# Designing a nanobody against a FeoA-like domain

This site on the ferrous iron transporter FeoA-like domain-containing protein poses a mixed chemical problem. Its helices and strands place greasy side chains, which favor burial, beside polar groups that need new partners when they lose water.

Target sequence: MTLANASANSTYIISSVQPTEAGMKDFLFTLGCYPGEKVTVISRLSGNHIINVKNARYSLDDRLAAAIHITSESAKSALDSALKVG

Starting nanobody: QVQLQESGGGLVQPGGSLRLSCAASGFTSDDYVMSWVRQAPGEGREWVSYIVVSAGFKYYADSVKGRFTIARDNVKNTLYLLMDSLKSDDTAVYYCARDKGEFGAIPLEGDPDVWGQGTQVTVSS

Predicted complex (target, then binder):
């Protein structure tokens, strides 16, 4: 699942970044898009994604959003609970 | 070669209206955030309104919400700020600005790479 498929008004955890160009990975890291980091989707309009990461807002196009792999915050919490003995 | 040129400022009475224009040249604004930023004497800069051009997403500062309207004409490559119900607190130099992204990400209220020269708006009785 990537940010390109994410729902608005939802918070996710970045699971990985899959850059498609030279320099893109380093650029994403300058925004704070690390594995484990929270990202909130504020709005989705016409192939653009308004997000918040590290207390800054960005407009991402579909290509960049597709490079950012995510898991839901709730699904991560549910999986963590299910894996515990007890 | 990349330029933004504002026009339409002036002196108006409180309650009056103005339309600011920002003509863009040397680029197509489709991949940018275009902003109106104002600065009153002795004060910091305030993002009044901006538009994420490709998405049509519009933002307004609380101080102008309901009174100002941002609009863009793709054919003329021109950004507008329609200002209604002007107050003395709206007196400032109004700048048109562009934030360019990298890899398809554009910061919002970021560090614009192109600024116009500004147009003075004075609201005085």
């Amino acid at each position: 699942m990537t940010l390109a498929n994410a729902s608005a008004n939802s918070t996710y955890i970045i699971s990985s970044v899959q850059p498609t160009e030279a320099g893109m990975k380093d650029f994403l890291f300058t925004l704070g898009c690390y594995p484990g980091e929270k990202v909130t989707v504020i709005s989705r309009l016409s192939g653009n994604h308004i997000i918040n990461v590290k207390n800054a807002r960005y407009s991402l196009d579909d290509r960049l959003a597709a490079a950012i792999h995510i898991t839901s915050e709730s699904a991560k919490s549910a999986l963590d609970s299910a894996l515990k003995v007890g | 070669q990349v330029q933004l040129q504002e026009s339409g400022g002036g002196l108006v009475q409180p309650g009056g209206s103005l339309r600011l224009s920002c003509a863009a040249s040397g680029f197509t604004s489709d991949d940018y955030v275009m902003s109106w930023v104002r600065q009153a004497p002795g004060e910091g800069r305030e993002w009044v309104s901006y538009i994420v051009v490709s998405a049509g997403f519009k933002y307004y500062a609380d101080s102008v919400k309901g009174r100002f309207t941002i609009a863009r004409d793709n054919v003329k490559n021109t950004l507008y700020l329609l200002m209604d119900s002007l107050k003395s607190d709206d007196t400032a130099v109004y700048y048109c600005a562009r934030d360019k992204g990298e890899f398809g990400a554009i910061p919002l209220e970021g560090d614009p790479d192109v600024w116009g020269q500004g147009t003075q708006v004075t609201v005085s009785s």

All structures and binding effects here are computed, not measured. Numbering runs sequentially along each chain, without an antibody scheme. Each design alters the incumbent, the best nanobody so far, and is compared with it. CDR1, CDR2 and CDR3 are the binder's variable loops.

## Leu55, Leu102 and Arg104

What happens with leucine in place of both Ala55 and Glu102, and arginine in place of Gly104?

Result: Computed binding goes down, and no reliable complex emerges. In the incumbent, Ala55 of CDR2 touches target Asn48. In CDR3, Glu102 meets target Phe27 and Gly104 hydrogen-bonds, backbone to backbone, with target Asp61. Added bulk may disturb this fit.

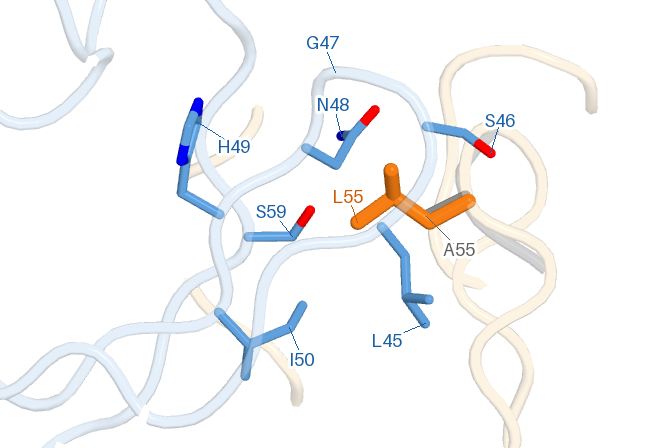
Leucine (orange) in place of Ala55 (gray), overlaid on the incumbent's pose, with target Leu45, Asn48 and Ile50 in blue. Each close-up shows one of several predicted models, with close polar atoms joined by dashes; only those that persist from model to model count as bonds in the text.

## Asn31, Arg103 and Ala107

What about asparagine in place of Asp31, arginine in place of Phe103 and alanine in place of Pro107?

Result: Predicted affinity increases greatly, and this design becomes the incumbent. CDR1 position 31, formerly without a steady partner, hydrogen-bonds to target Asn48. Arg103 keeps only Phe27 among phenylalanine's target contacts, while Ala107 still meets target Tyr58. Binder Tyr50 gains a hydrogen bond to target Arg57, Val52 shifts from target Ser59 to Ile50, and Phe57 reaches target Ile42. The new polar pairings may help, but no substitution is isolated.

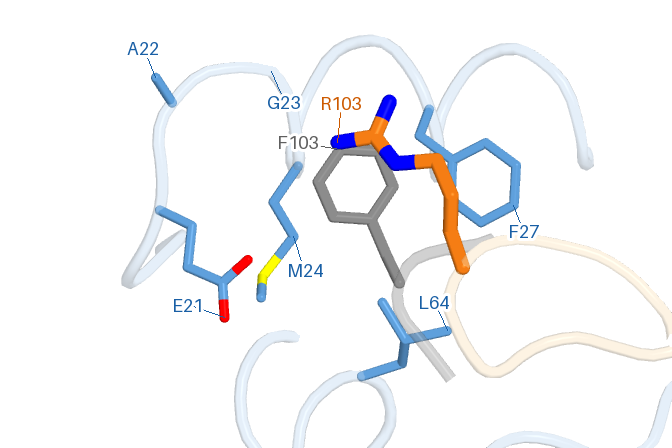
Arginine in place of Phe103, with target Gly23, Met24 and Phe27.

## Gln50, Thr106 and Lys108

How does the binder fare with glutamine in place of Tyr50, threonine in place of Ile106 and lysine in place of Leu108?

Result: The predicted loss is large, and the binder's placement is uncertain. Tyr50 ordinarily hydrogen-bonds to target Arg57, while the backbones of Ile106 and Leu108 pair with the target strand at Ser59 and Arg57. Lysine's positive charge may be unwelcome beside that arginine.

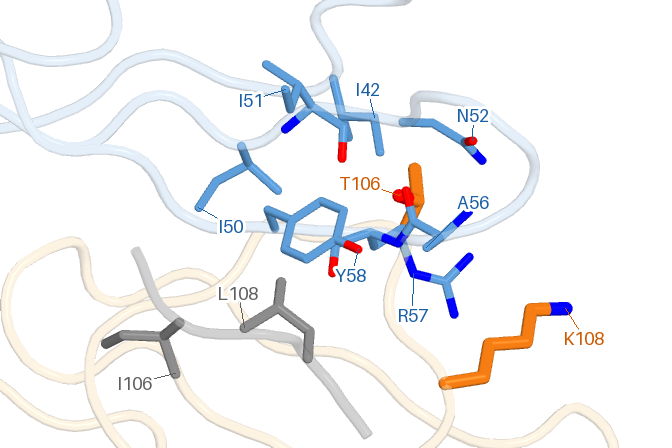
Threonine in place of Ile106 and lysine in place of Leu108, overlaid near target Arg57 and Tyr58.

## Ala104, Asn108 and Ala109

What follows from alanine in place of both Gly104 and Glu109, with asparagine in place of Leu108?

Result: Computed binding goes down sharply, leaving no dependable structure. Alanine cannot reproduce Glu109's salt bridge to target Arg57, and polar asparagine probably replaces Leu108 poorly against target Arg57 and Tyr58. A methyl group at 104 may also strain the backbone bond to target Asp61.

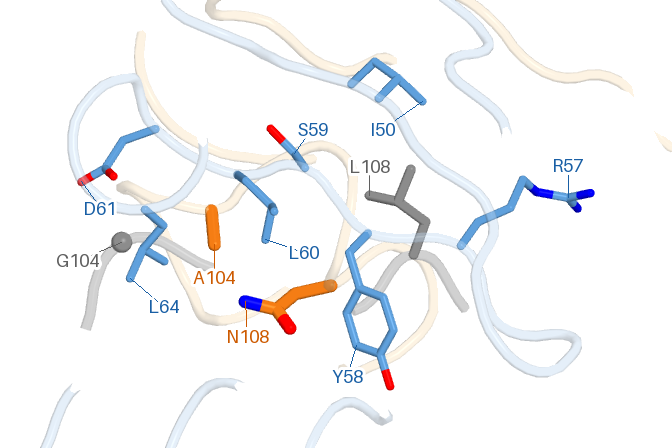
Asparagine in place of Leu108 and alanine in place of Gly104, overlaid near target Arg57 and Asp61.

## Ile55, Phe103 and Pro107

What comes of isoleucine in place of Ala55, phenylalanine in place of Arg103 and proline in place of Ala107?

Result: This is expected to be a much weaker binder. Ile55 reaches beyond target Asn48 to Leu45 and Ile50, Phe103 regains target Glu21, Gly23 and Met24, and Pro107 keeps target Tyr58. Binder Ser54, however, loses its hydrogen bond to target Asn48. Broader packing evidently does not guarantee a predicted gain.

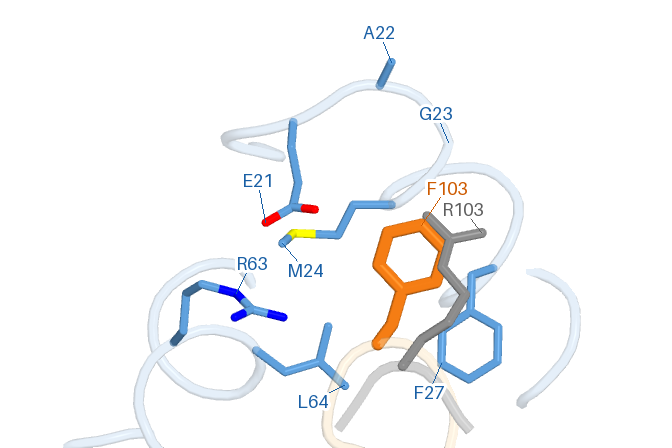
Phenylalanine in place of Arg103, with target Glu21, Met24 and Phe27.

## Leu54, Leu103 and Asp108

What about leucine in place of both Ser54 and Arg103, and aspartate in place of Leu108?

Result: Predicted affinity decreases steeply, with no trustworthy pose. Leucine lacks Ser54's hydroxyl for bonding to target Asn48. Aspartate might seem to complement target Arg57, but burying a charge where Leu108 packs could be costly.

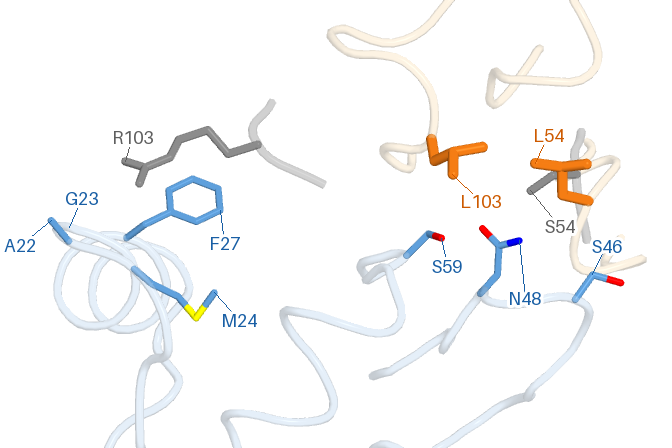
Leucine in place of Arg103 and Ser54, overlaid near target Phe27 and Asn48.

## Val103, Leu106 and Trp107

How does CDR3 respond to valine in place of Arg103, leucine in place of Ile106 and tryptophan in place of Ala107?

Result: The combination is predicted to be very harmful, and its contacts cannot be assigned. Valine may fall short of target Phe27, while tryptophan may crowd target Tyr58 and disturb the neighboring backbone bond from position 106 to target Ser59.

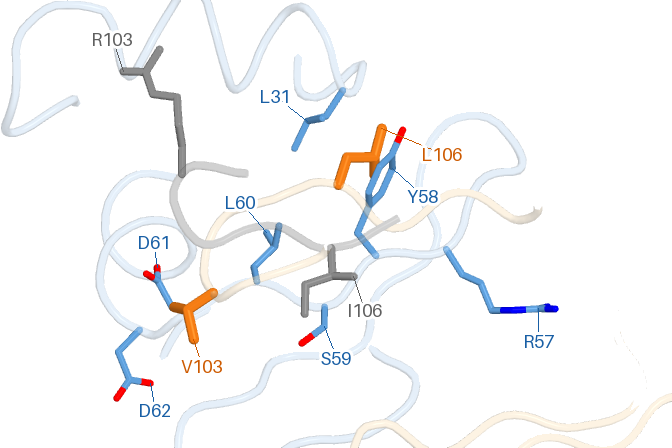
Valine in place of Arg103 and leucine in place of Ile106, overlaid near target Tyr58 and Ser59.

## Asp31, Val55 and Asp107

What happens with aspartate in place of both Asn31 and Ala107, and valine in place of Ala55?

Result: A large predicted loss follows, without a settled binding mode. Incumbent Asn31 and Ala55 both contact target Asn48, and Ala107 rests on target Tyr58. The starting design docks with Asp31, so the lost pose more plausibly reflects charge beside that ring or branching at 55.

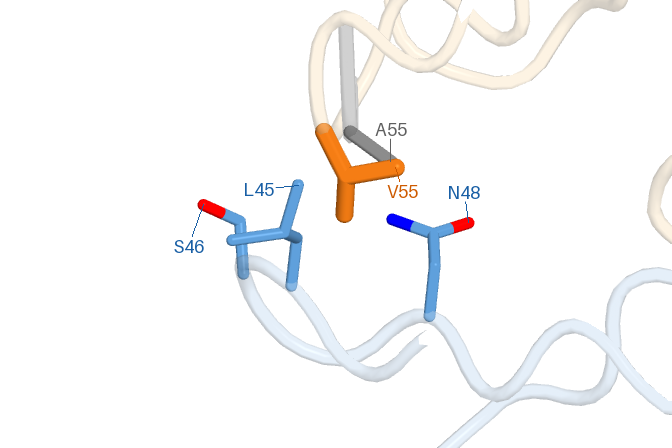
Valine in place of Ala55, overlaid near target Leu45 and Asn48.

## Lys54, Ser55 and Glu101

What do lysine in place of Ser54, serine in place of Ala55 and glutamate in place of Gly101 do?

Result: Computed binding goes up, and all three carry forward. Ser55 touches target Leu45 as well as Asn48. Lys54 gives up the hydrogen bond to target Asn48, and position 101 remains without a steady partner. Binder Phe57, Ile106 and Leu108 gain packing against target Leu45, Ser59 and Ile50 respectively, while Val52 and Glu102 loosen from target Ile50 and Phe27. This suggests a subtle reseating.

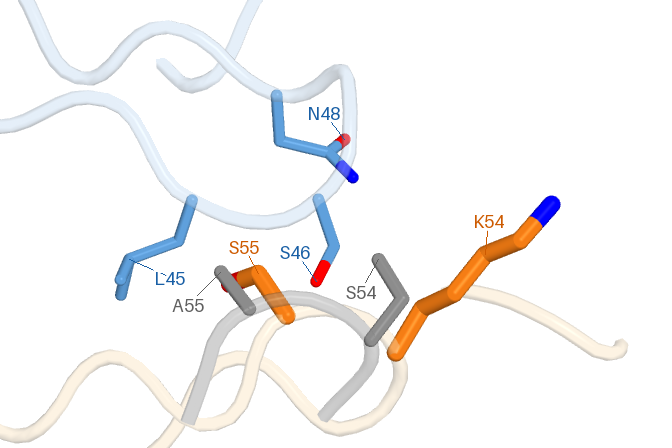
Serine in place of Ala55 and lysine in place of Ser54, with target Leu45 and Asn48.

## Ile58, Asn99 and Tyr102

What about isoleucine in place of Lys58, asparagine in place of Asp99 and tyrosine in place of Glu102?

Result: A predicted gain makes this the incumbent. Tyr102 lies against target Phe27, which glutamate only grazes, though binder Phe57 leaves target Leu45. Positions 58 and 99 have no lasting target contact before or after. Aromatic packing is a plausible explanation, but indirect effects of the other substitutions remain possible.

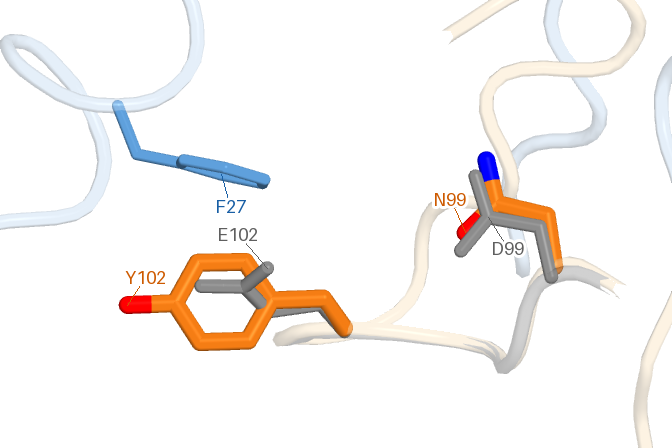
Tyrosine in place of Glu102 and asparagine in place of Asp99, with target Phe27.

## Gly101, Phe103 and Ser107

What follows from glycine in place of Glu101, phenylalanine in place of Arg103 and serine in place of Ala107?

Result: Predicted affinity decreases. In this incumbent, Arg103 hydrogen-bonds to the backbone of target Gly23. Phenylalanine covers target Gly23, Met24, Phe27 and Leu64 but cannot donate that bond, which may explain the decline. Ser107 retains target Tyr58, and position 101 stays unengaged.

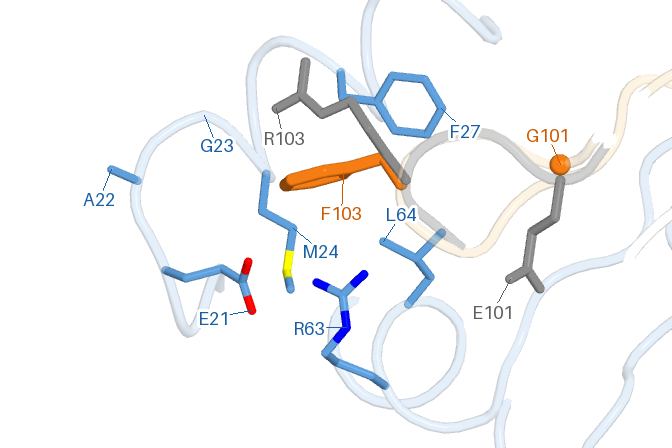
Phenylalanine in place of Arg103 and glycine in place of Glu101, with target Gly23 and Phe27.

## Gln52, Leu57 and Met103

How does the binder fare with glutamine in place of Val52, leucine in place of Phe57 and methionine in place of Arg103?

Result: Computed binding goes down greatly. Gln52 hydrogen-bonds to target Asn48, whereas valine merely brushes target Ser59. Leu57 keeps target Ile50 but trades Ile42 and Ser43 for Leu45. Met103 forfeits the bond to target Gly23, and binder Ile106 stops packing against target Ser59. These losses apparently outweigh the new bond.

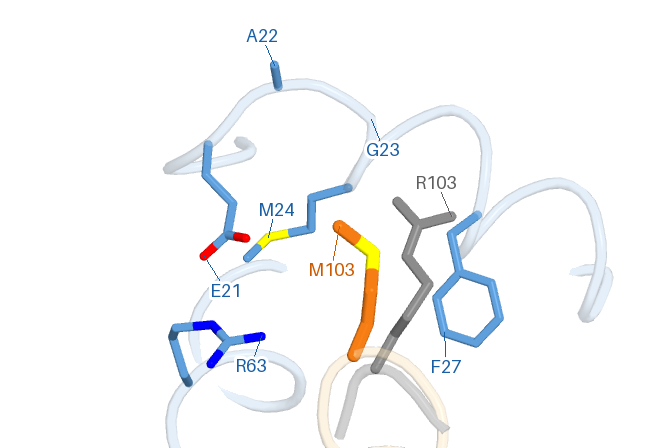
Methionine in place of Arg103, with target Gly23, Met24 and Phe27.

## Leu57, Val106 and Thr108

What comes of leucine in place of Phe57, valine in place of Ile106 and threonine in place of Leu108?

Result: The design is expected to be a far weaker binder, and it cannot be placed reliably. Each side chain shrinks, probably loosening the incumbent's coverage of the target strands around Ile42, Ile50, Tyr58 and Ser59.

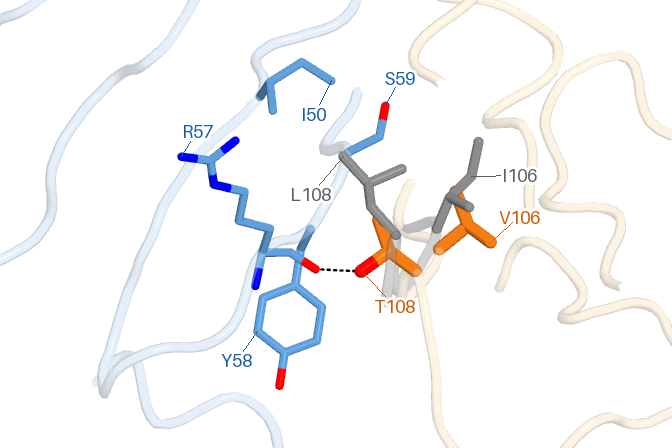
Threonine in place of Leu108 and valine in place of Ile106, with target Ile50, Tyr58 and Ser59.

## Asp59, Ser104 and Ile105

What about aspartate in place of Tyr59, serine in place of Gly104 and isoleucine in place of Ala105?

Result: Together they are predicted to be very harmful, leaving the geometry unresolved. Aspartate removes the ring that Tyr59 lays against target Arg57. Larger residues at 104 and 105 may obstruct the loop's approach to target Asp61 and Phe27.

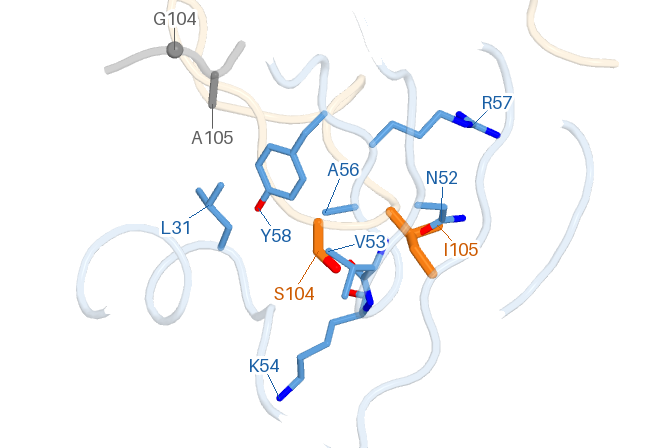
Isoleucine in place of Ala105 and serine in place of Gly104, overlaid near target Leu31 and Tyr58.

## Ala55, Arg102 and Phe103

What happens with alanine in place of Ser55, arginine in place of Tyr102 and phenylalanine in place of Arg103?

Result: There is a predicted loss. Ala55 preserves contact with target Leu45 and Asn48, but Arg102 only skims target Phe27. Phe103 packs broadly yet lacks the incumbent's hydrogen bonds to target Gly23 and Arg63, making the CDR3 substitutions the likelier cause.

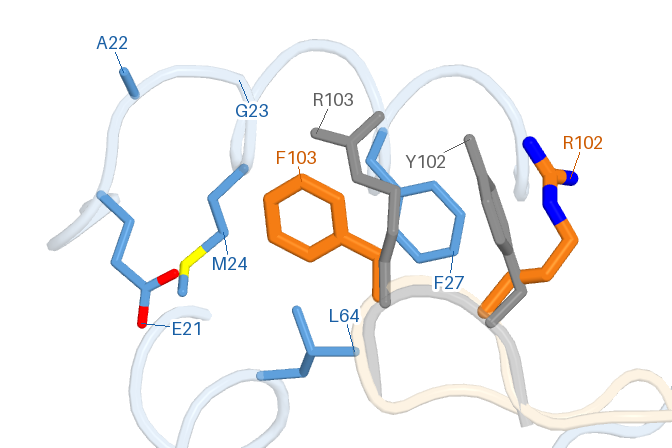
Phenylalanine in place of Arg103 and arginine in place of Tyr102, with target Gly23 and Phe27.

## Trp103, Arg104 and Ala108

What do tryptophan in place of Arg103, arginine in place of Gly104 and alanine in place of Leu108 do?

Result: Predicted affinity decreases sharply, and no convincing complex forms. Bulk at 103 and 104 may disrupt hydrogen bonds to target Gly23, Arg63 and Asp61, while alanine probably cannot fill Leu108's space against target Ile50, Arg57 and Tyr58.

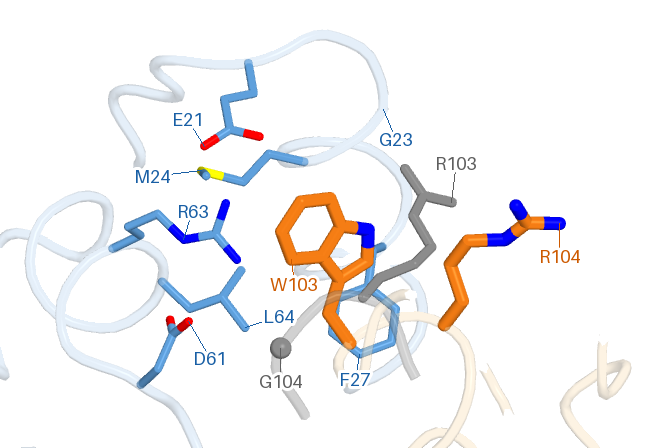
Tryptophan in place of Arg103 and arginine in place of Gly104, overlaid near target Phe27 and Asp61.

## What this target wants

The best design carries Asn31, Lys54, Ser55, Ile58, Asn99, Glu101, Tyr102, Arg103 and Ala107. Its interface is confidently modelled, and its predicted binding far exceeds that of the start.

Final sequence: QVQLQESGGGLVQPGGSLRLSCAASGFTSDNYVMSWVRQAPGEGREWVSYIVVKSGFIYYADSVKGRFTIARDNVKNTLYLLMDSLKSDDTAVYYCARNKEYRGAIALEGDPDVWGQGTQVTVSS

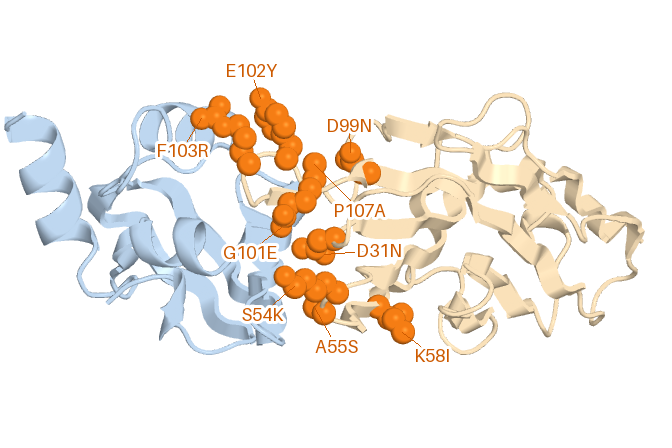
The final complex, with the target pale blue, the binder pale orange and substituted side chains as orange spheres.

The predictions favor a CDR3 whose backbone at 104, 106 and 108 pairs with target Asp61, Ser59 and Arg57. They favor glycine at 104, small residues at 105 and 107, hydrophobic Ile106 and Leu108, and Glu109 bridging to target Arg57. Against target Phe27, they prefer an aromatic residue at 102 and arginine at 103, which both packs and hydrogen-bonds. In the other loops, Asn31 and a small residue at 55 meet target Asn48, Phe57 covers target Ile42 and Ile50, and Tyr59 rests on target Arg57.

Because the substitutions come in groups, these individual preferences are inferences. Still, every design that enlarges Gly104, replaces Leu108 or gives up Arg103 shows a predicted loss, so those are the clearest changes to avoid.